Client: The target is a bacterial sulphotransferase Stf0 domain-containing protein.

Target sequence: MTEQEWNDFLFHDEFSIIHIIRKNKLRTIASLDIAFKTKQWSADKKSEILRNNKNTILDTSQLMQRLEKIENYEDLTRKRFQKRSYLEINYEDLVSMPSETFSRISSYLNIEDIDYKKTKLKKQNPESLQDLIVNYDEVAQLLKNTRFEDYLNS

Starting minibinder: MKSFAEVLEEVLRENGDELSFVGILSVVPKGEKSLEVLFLTKKEISSKDKPGEFEESEKRFEVPLR

Here is the predicted structure of the unmutated complex.
């Protein structure tokens, strides 16, 4: 679906909007790069070795731009739906507090309690950022004293 | 059929490492017994040629009300 088609579709008043975000955008970027590395090497004969190597080197020349773009998309979504029924939840709460979070969803949709007991929602990369990011010290120096500094703490 | 929670888990587990989550749309009643749920996702394209670019995707599910 193109951006224009998304915009046309999303403005129909009959949809209830739930926006799921990840609070830590640095973890989002690290997870994406680990997944891309794993997919790239899974096409090779050595994919099993690479699947056990859950870390990445982040390109610091692009990192702040990538963080800004994720935040901007989140803000654009909030603005698009500011005059509509809108629920924002975060992935971290869905995983850590599923009972409360699914209750917010069912109340918002005015449906019966959602049975999540057959699901096992868990973080796919729960390791520390220092374990996930090979060049963590470089990344930390880049983000220190910026509005992104707080991402280093999760 | 899959429940709402199972559909959500499938989307998040299948794509969670690759998603910059932008939004999930749901819910139009589909008859008296179910909901149509639309998951709209954005995934950052992690390549040197297109850093910070996103692709959009859509998955549609019918889930029971109960």
């Amino acid at each position: 679906m193109t951006e224009q088609e998304w915009n046309d579709f999303l403005f129909h008043d009959e949809f209830s909007i739930i926006h799921i975000i990840r609070k830590n955008k640095l973890r989002t970027i690290a997870s994406l790069d680990i997944a891309f590395k794993t997919k790239q090497w899974s096409a090779d004969k050595k994919s099993e070795i690479l699947r056990n190597n859950k870390n990445t080197i982040l390109d610091t020349s692009q990192l702040m731009q990538r963080l800004e773009k994720i935040e901007n998309y989140e803000d654009l979504t909030r603005k698009r739906f500011q005059k509509r029924s809108y629920l924002e939840i975060n992935y971290e709460d869905l995983v850590s507090m599923p009972s409360e979070t699914f209750s917010r969803i069912s109340s918002y949709l005015n449906i019966e309690d959602i049975d999540y007991k057959k699901t096992k929602l868990k973080k796919q990369n729960p390791e520390s950022l220092q374990d996930l990011i090979v060049n963590y010290d470089e990344v930390a120096q880049l983000l220190k004293n910026t509005r992104f500094e707080d991402y280093l703490n999760s | 059929m899959k429940s709402f929670a199972e559909v959500l888990e499938e989307v998040l587990r299948e794509n969670g490492d690759e998603l910059s989550f932008v939004g999930i749309l749901s819910v139009v009643p589909k008859g008296e017994k179910s909901l149509e749920v639309l998951f709209l996702t954005k995934k950052e394209i992690s390549s040197k040629d297109k850093p910070g670019e996103f692709e959009e995707s859509e998955k549609r599910f019918e889930v029971p009300l109960r």

Consultant: All structures and binding effects here are computed predictions, not measurements.

Client: The first step is R13M+L40A in the binder. R13 grazes target Q124, while L40 rests on target M1, W6, F9 and L10. What happens?

Consultant: Predicted affinity holds steady, so the starting design remains the reference. M13 still grazes Q124, and A40 keeps only W6, suggesting that leucine's wider coverage is dispensable.

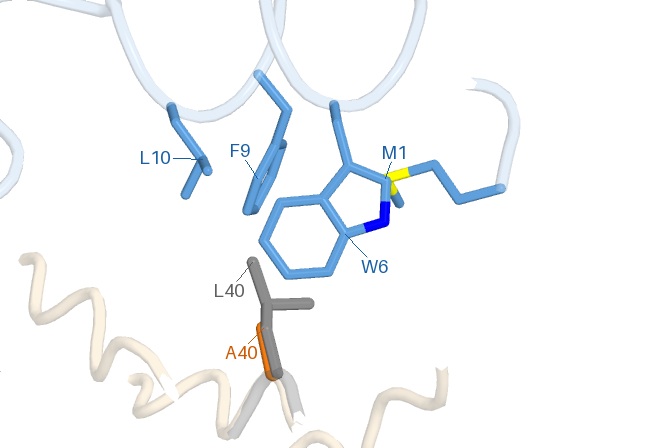
L40A beside target M1, W6, F9 and L10, with the old side chain gray, the new one orange and target residues blue. The close-ups each come from a single predicted structure, whose polar contacts are dashed; the text counts only contacts that most of the models share.

Client: What about E58L+R60M? These strand residues only brush target M1 and F9, respectively.

Consultant: The pair is predicted to leave binding much as it was, and is not kept. L58 packs against F9, while M60 finds no lasting partner. Both sites may be too peripheral to matter.

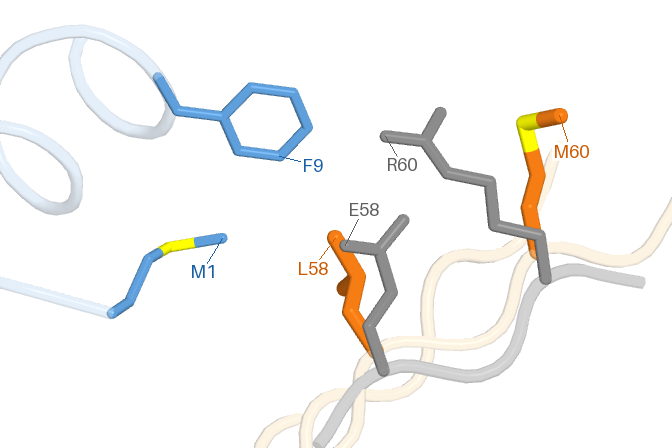
E58L and R60M near target M1 and F9.

Client: And F54L+L65E? F54 lies against target I70 and Y73, and L65 against target I111.

Consultant: The reference stays, with no real change in predicted affinity. L54 retains only Y73. E65 still touches I111, perhaps because a loop position lets its charge face water.

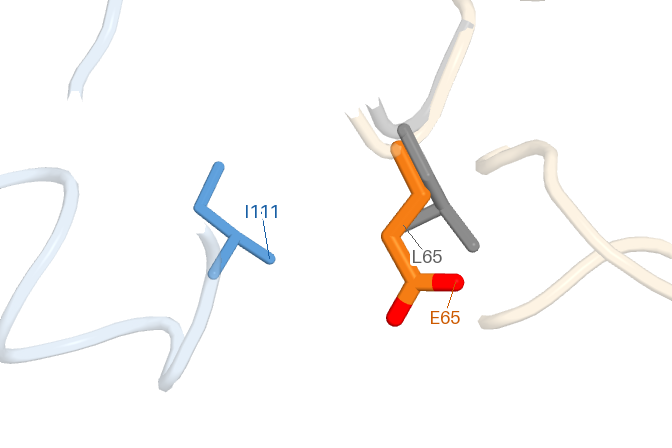
L65E beside target I111.

Client: Next is E9I+S46T. Helix residue E9 touches target T119, K120 and L121 and hydrogen-bonds to K120's backbone. S46 touches target L32 and F36.

Consultant: This variant is predicted to bind about as tightly and is set aside. T46 keeps serine's contacts. I9 trades K120 for target F102, while binder R13 takes over the hydrogen bond, possibly compensating.

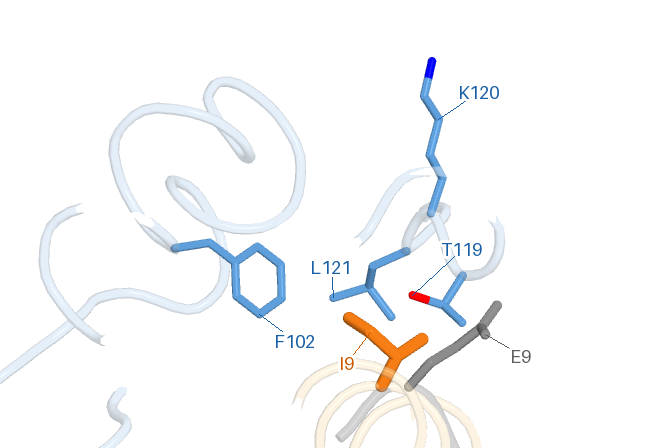
E9I among target F102, T119, K120 and L121.

Client: How does L38A+E44D fare? L38 sits on target F9. E44 lies against target L32 and R66, forming a salt bridge with the arginine.

Consultant: Predicted affinity is essentially level, so neither is adopted. A38 still reaches F9, and the shorter D44 pairs with target K69 instead. One salt bridge may substitute for another.

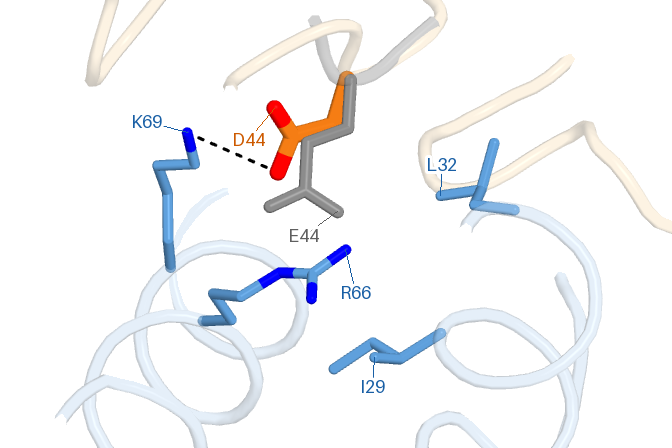
E44D with target I29, L32, R66 and K69.

Client: What of E9L+F21W? E9 has its contacts with target T119 to L121, and F21 skims target H19 and I20.

Consultant: Binding is predicted to stay much the same, as does the reference. L9 meets target F102, T119 and L121, and W21 settles against target H19 and Y73. The new packing may merely offset E9's lost hydrogen bond.

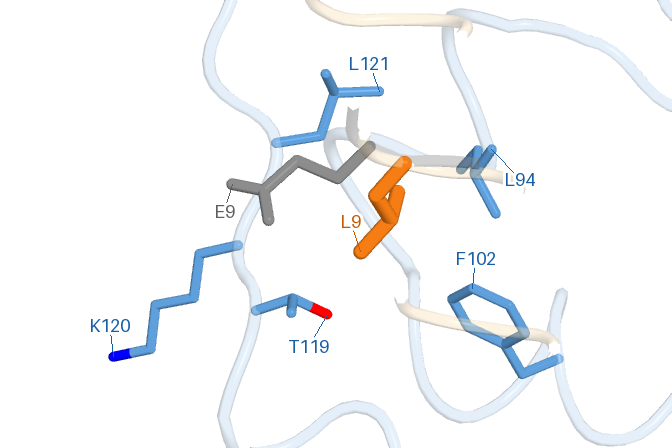
E9L among target L94, F102, T119, K120 and L121.

Client: Now F4V+D17N. Helix residue F4 nestles against target I105, L109 and I114. D17 touches target Q124 and hydrogen-bonds to it through its own backbone.

Consultant: This is predicted to weaken binding and is dropped. V4 reaches only I114, and N17 keeps its contact but loses the bond. Valine probably underfills the hydrophobic patch, though either mutation could contribute.

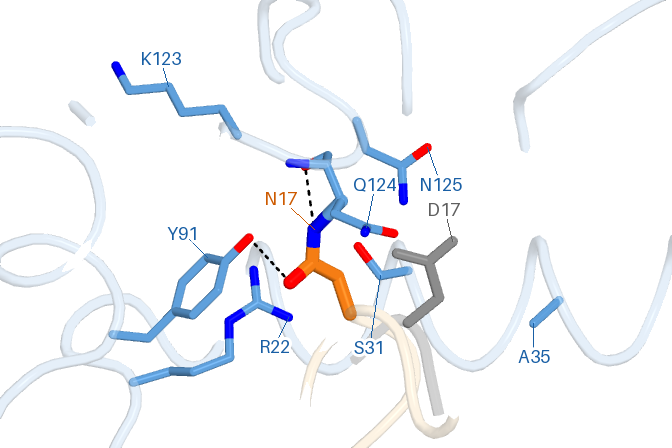
D17N with target R22, S31, A35, Y91, K123, Q124 and N125.

Client: What does E44W+P51Y do? E44 pairs with target R66, and P51 touches target Q62.

Consultant: Predicted affinity scarcely moves, and the reference stands. W44 lies on target L32 and R66 without the salt bridge. Y51 packs on Q62 and R66 and hydrogen-bonds to Q62's backbone. Aromatic packing may make up for the lost charge pair.

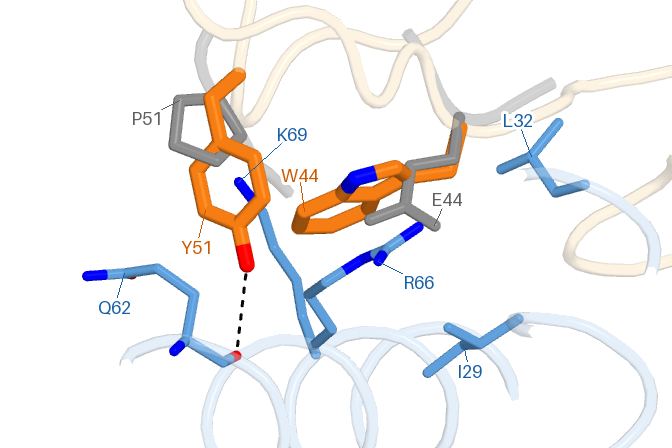
E44W and P51Y near target I29, L32, Q62, R66 and K69.

Client: And L12N+E44K? Helix residue L12 leans on target Y91, and E44 has its bridge to target R66.

Consultant: Predicted affinity falls sharply, and the variant is discarded. No reliable binding arrangement emerges, so new contacts are unknown. Asparagine may suit a hydrophobic contact poorly, and lysine could repel R66, but this step cannot separate them.

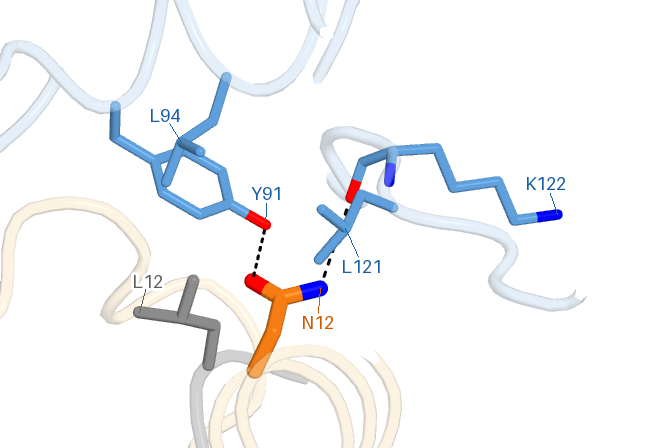
L12N with target Y91, L94, L121 and K122.

Client: How about V27A+L38M? V27 touches target L109, and L38 touches target F9.

Consultant: They are predicted to make little difference and are not retained. M38 stays on F9, while A27 forms a backbone hydrogen bond with target S16. Such strand pairing needs no large side chain, which may explain the tolerance.

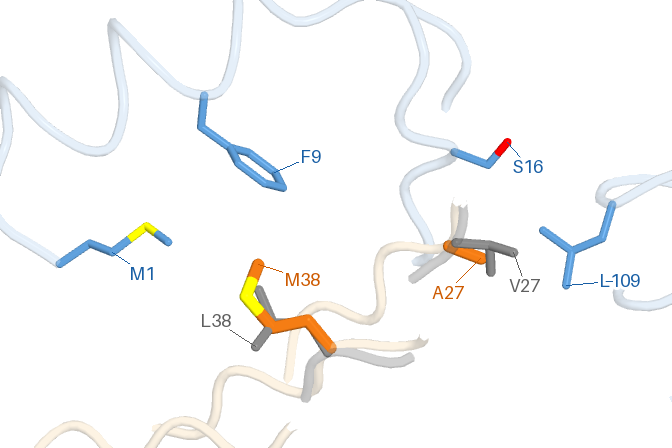
V27A and L38M near target M1, F9, S16 and L109.

Client: Next, L12N+K42L. L12 contacts target Y91, and K42 lies along target W6 and Y73.

Consultant: The variant is predicted to bind far more weakly, again without a trustworthy pose, and is dropped. The shared L12N is the likeliest cause, although it never appears alone. Asparagine both removes hydrophobic surface and favors helices less than leucine.

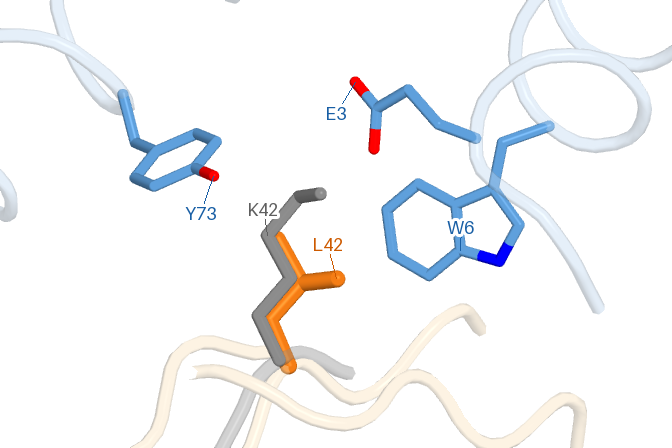
K42L near target E3, W6 and Y73, with the variant overlaid on the earlier design's pose.

Client: What about L19G+P51V? L19 lightly touches target R22 and T28, and P51 rests on target Q62.

Consultant: Predicted affinity is about equal, leaving the reference in place. G19 makes only glancing contacts. V51 adds packing on target R66 and a backbone hydrogen bond to target K69. Binder E18 loses its salt bridge to target K39, so gains and losses may cancel.

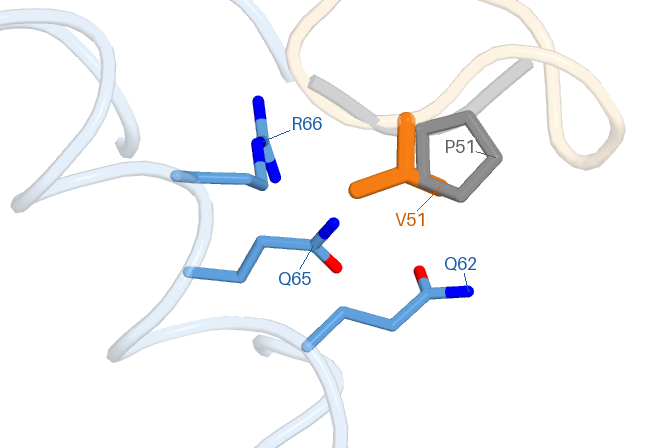
P51V beside target Q62, Q65 and R66.

Client: And F4V+L25V? F4 covers target I105, L109 and I114, while L25 brushes target S16, I17 and I18.

Consultant: Predicted affinity falls, so the pair is not kept. V25 remains marginal, and V4 again holds only I114. The repeated decline with F4V suggests that this patch needs a large side chain.

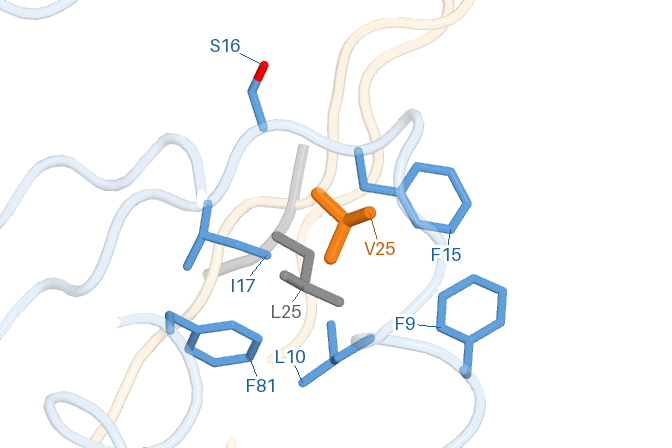
L25V with target F9, L10, F15, S16, I17 and F81.

Client: What happens with D17E+G52Y? D17 has its backbone bond to target Q124, and G52 just reaches target R66 and K69.

Consultant: Binding is predicted to be roughly unchanged, and the reference stays. E17 preserves the bond. Y52 hydrogen-bonds to target Q62 and Q65 and packs on R66 and K69. The contacts do not explain why this brings no gain.

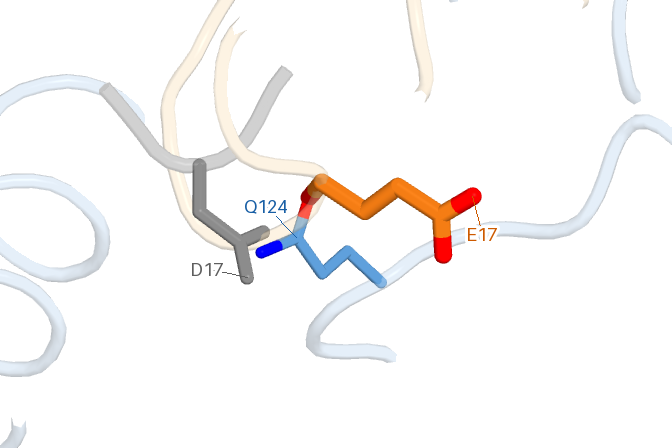
D17E beside target Q124, with the old binder overlaid on the new pose.

Client: Now E18L+R66L. E18 touches target A35 and bridges to target K39. The binder's R66 grazes target E112.

Consultant: Neither is carried forward, as predicted affinity stays level. L18 only skims target R22 and T28, and L66 still grazes E112. Binder K43 also no longer sits near K39, and that eased repulsion may offset the lost bridge.

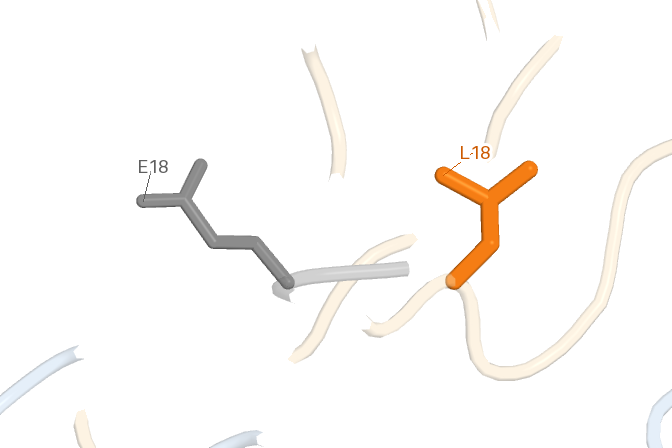
E18L, with the old binder overlaid on the new pose and no target residue close enough to draw.

Client: What of S26A+L40F? S26 brushes target F15 and S16, and L40 rests on target M1, W6, F9 and L10.

Consultant: This is predicted to strengthen binding and becomes the reference. A26 packs against F15, and F40 against M1, W6 and F9. Both plausibly suit this aromatic surface, but neither earns sole credit. Since alanine was tolerated at binder position 40, bulk alone is an unlikely explanation.

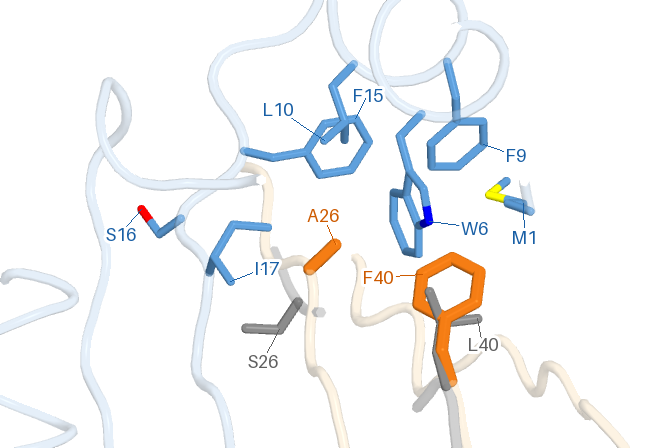
L40F and S26A with target M1, W6, F9, L10, F15, S16 and I17.

Client: On that reference, how does V28L+E44Q fare? V28 touches target F15, and E44 still bridges to target R66.

Consultant: It is predicted to bind about equally well and is not adopted. L28 also reaches target E14. Q44 hydrogen-bonds to R66 and touches target I70, so a neutral polar group can apparently stand in for the acid.

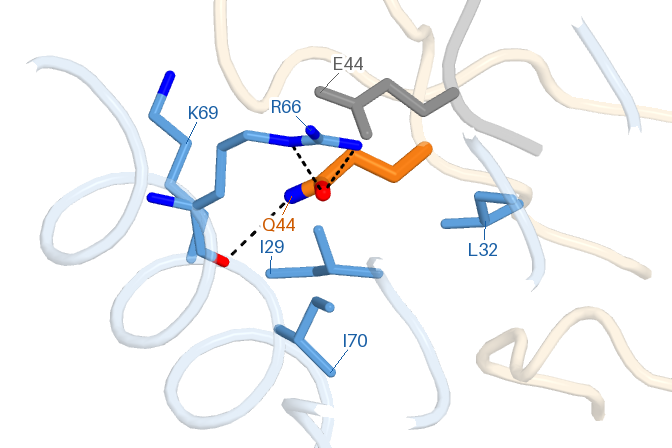
E44Q with target I29, L32, R66, K69 and I70.

Client: And L25V+P29K? L25 now shares a backbone hydrogen bond with target I18 and touches target I20. P29 has no consistent partner.

Consultant: Predicted affinity rises, making this the new reference. The binder shifts: V25 packs on target H19 and F81, while K29 bridges to target D13 and lies against target F15. Valine favors strands, and replacing proline frees a backbone NH, so strand pairing may improve. The two contributions cannot be separated.

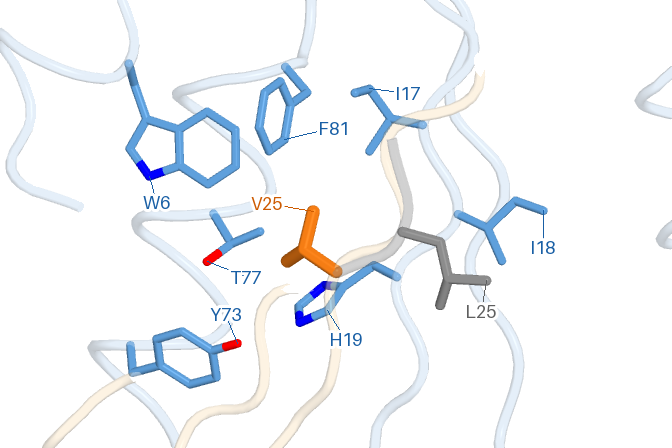
L25V with target W6, I17, I18, H19, Y73, T77 and F81.

Client: What about S20E+P51K? S20 grazes target R22, L32 and A35, and P51 touches target Q62.

Consultant: The pair is predicted to weaken binding greatly, so the reference stays. The pose shifts, with E20 against L32 and K51 lacking a stable partner. Tyrosine and valine were tolerated at binder position 51, so charge may be the problem, either lysine near target R66 and K69 or glutamate against hydrophobic L32.

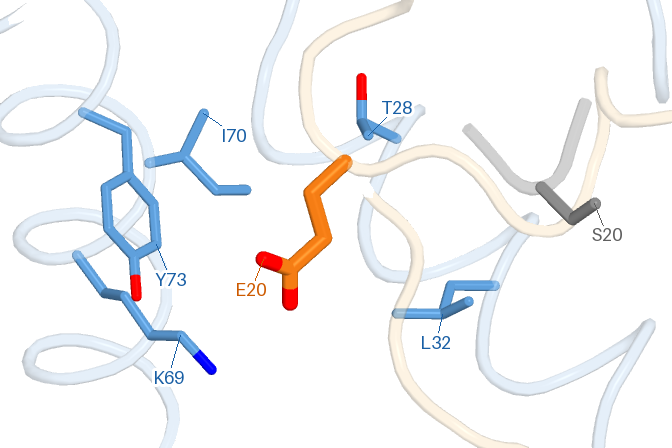
S20E with target T28, L32, K69, I70 and Y73, the old binder overlaid on the new pose.

Client: Which design is best overall?

Consultant: The one carrying L25V+S26A+P29K+L40F. It is predicted to bind far more tightly than the start, with a confidently modelled interface.

Final sequence: MKSFAEVLEEVLRENGDELSFVGIVAVVKKGEKSLEVLFFTKKEISSKDKPGEFEESEKRFEVPLR

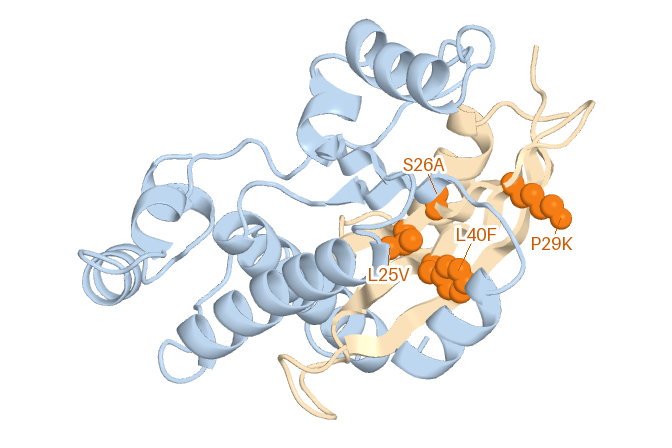
The final complex, with the target pale blue, the binder pale orange and side chains that differ from the start as orange spheres.

Client: So what does this target want from a binder?

Consultant: The predictions favor a helix with a large hydrophobic residue at binder position 4, against target I18, I105 and I114, and leucine at 12, against target Y91. Alongside it, they favor a strand whose positions 24, 26 and 28 pair through the backbone with target I20, I18 and S16. Valine at 25, alanine at 26 and lysine at 29, reaching target D13, suit that strand, while phenylalanine at 40 covers target M1 and W6. Binder positions 9, 38 and 44 accept varied side chains.

The predictions argue against shrinking binder F4 or making L12 polar. Less certainly, they disfavor glutamate at 20 and lysine at 44 or 51, near the target's basic residues. Every mutation came paired, so these individual preferences remain inferences.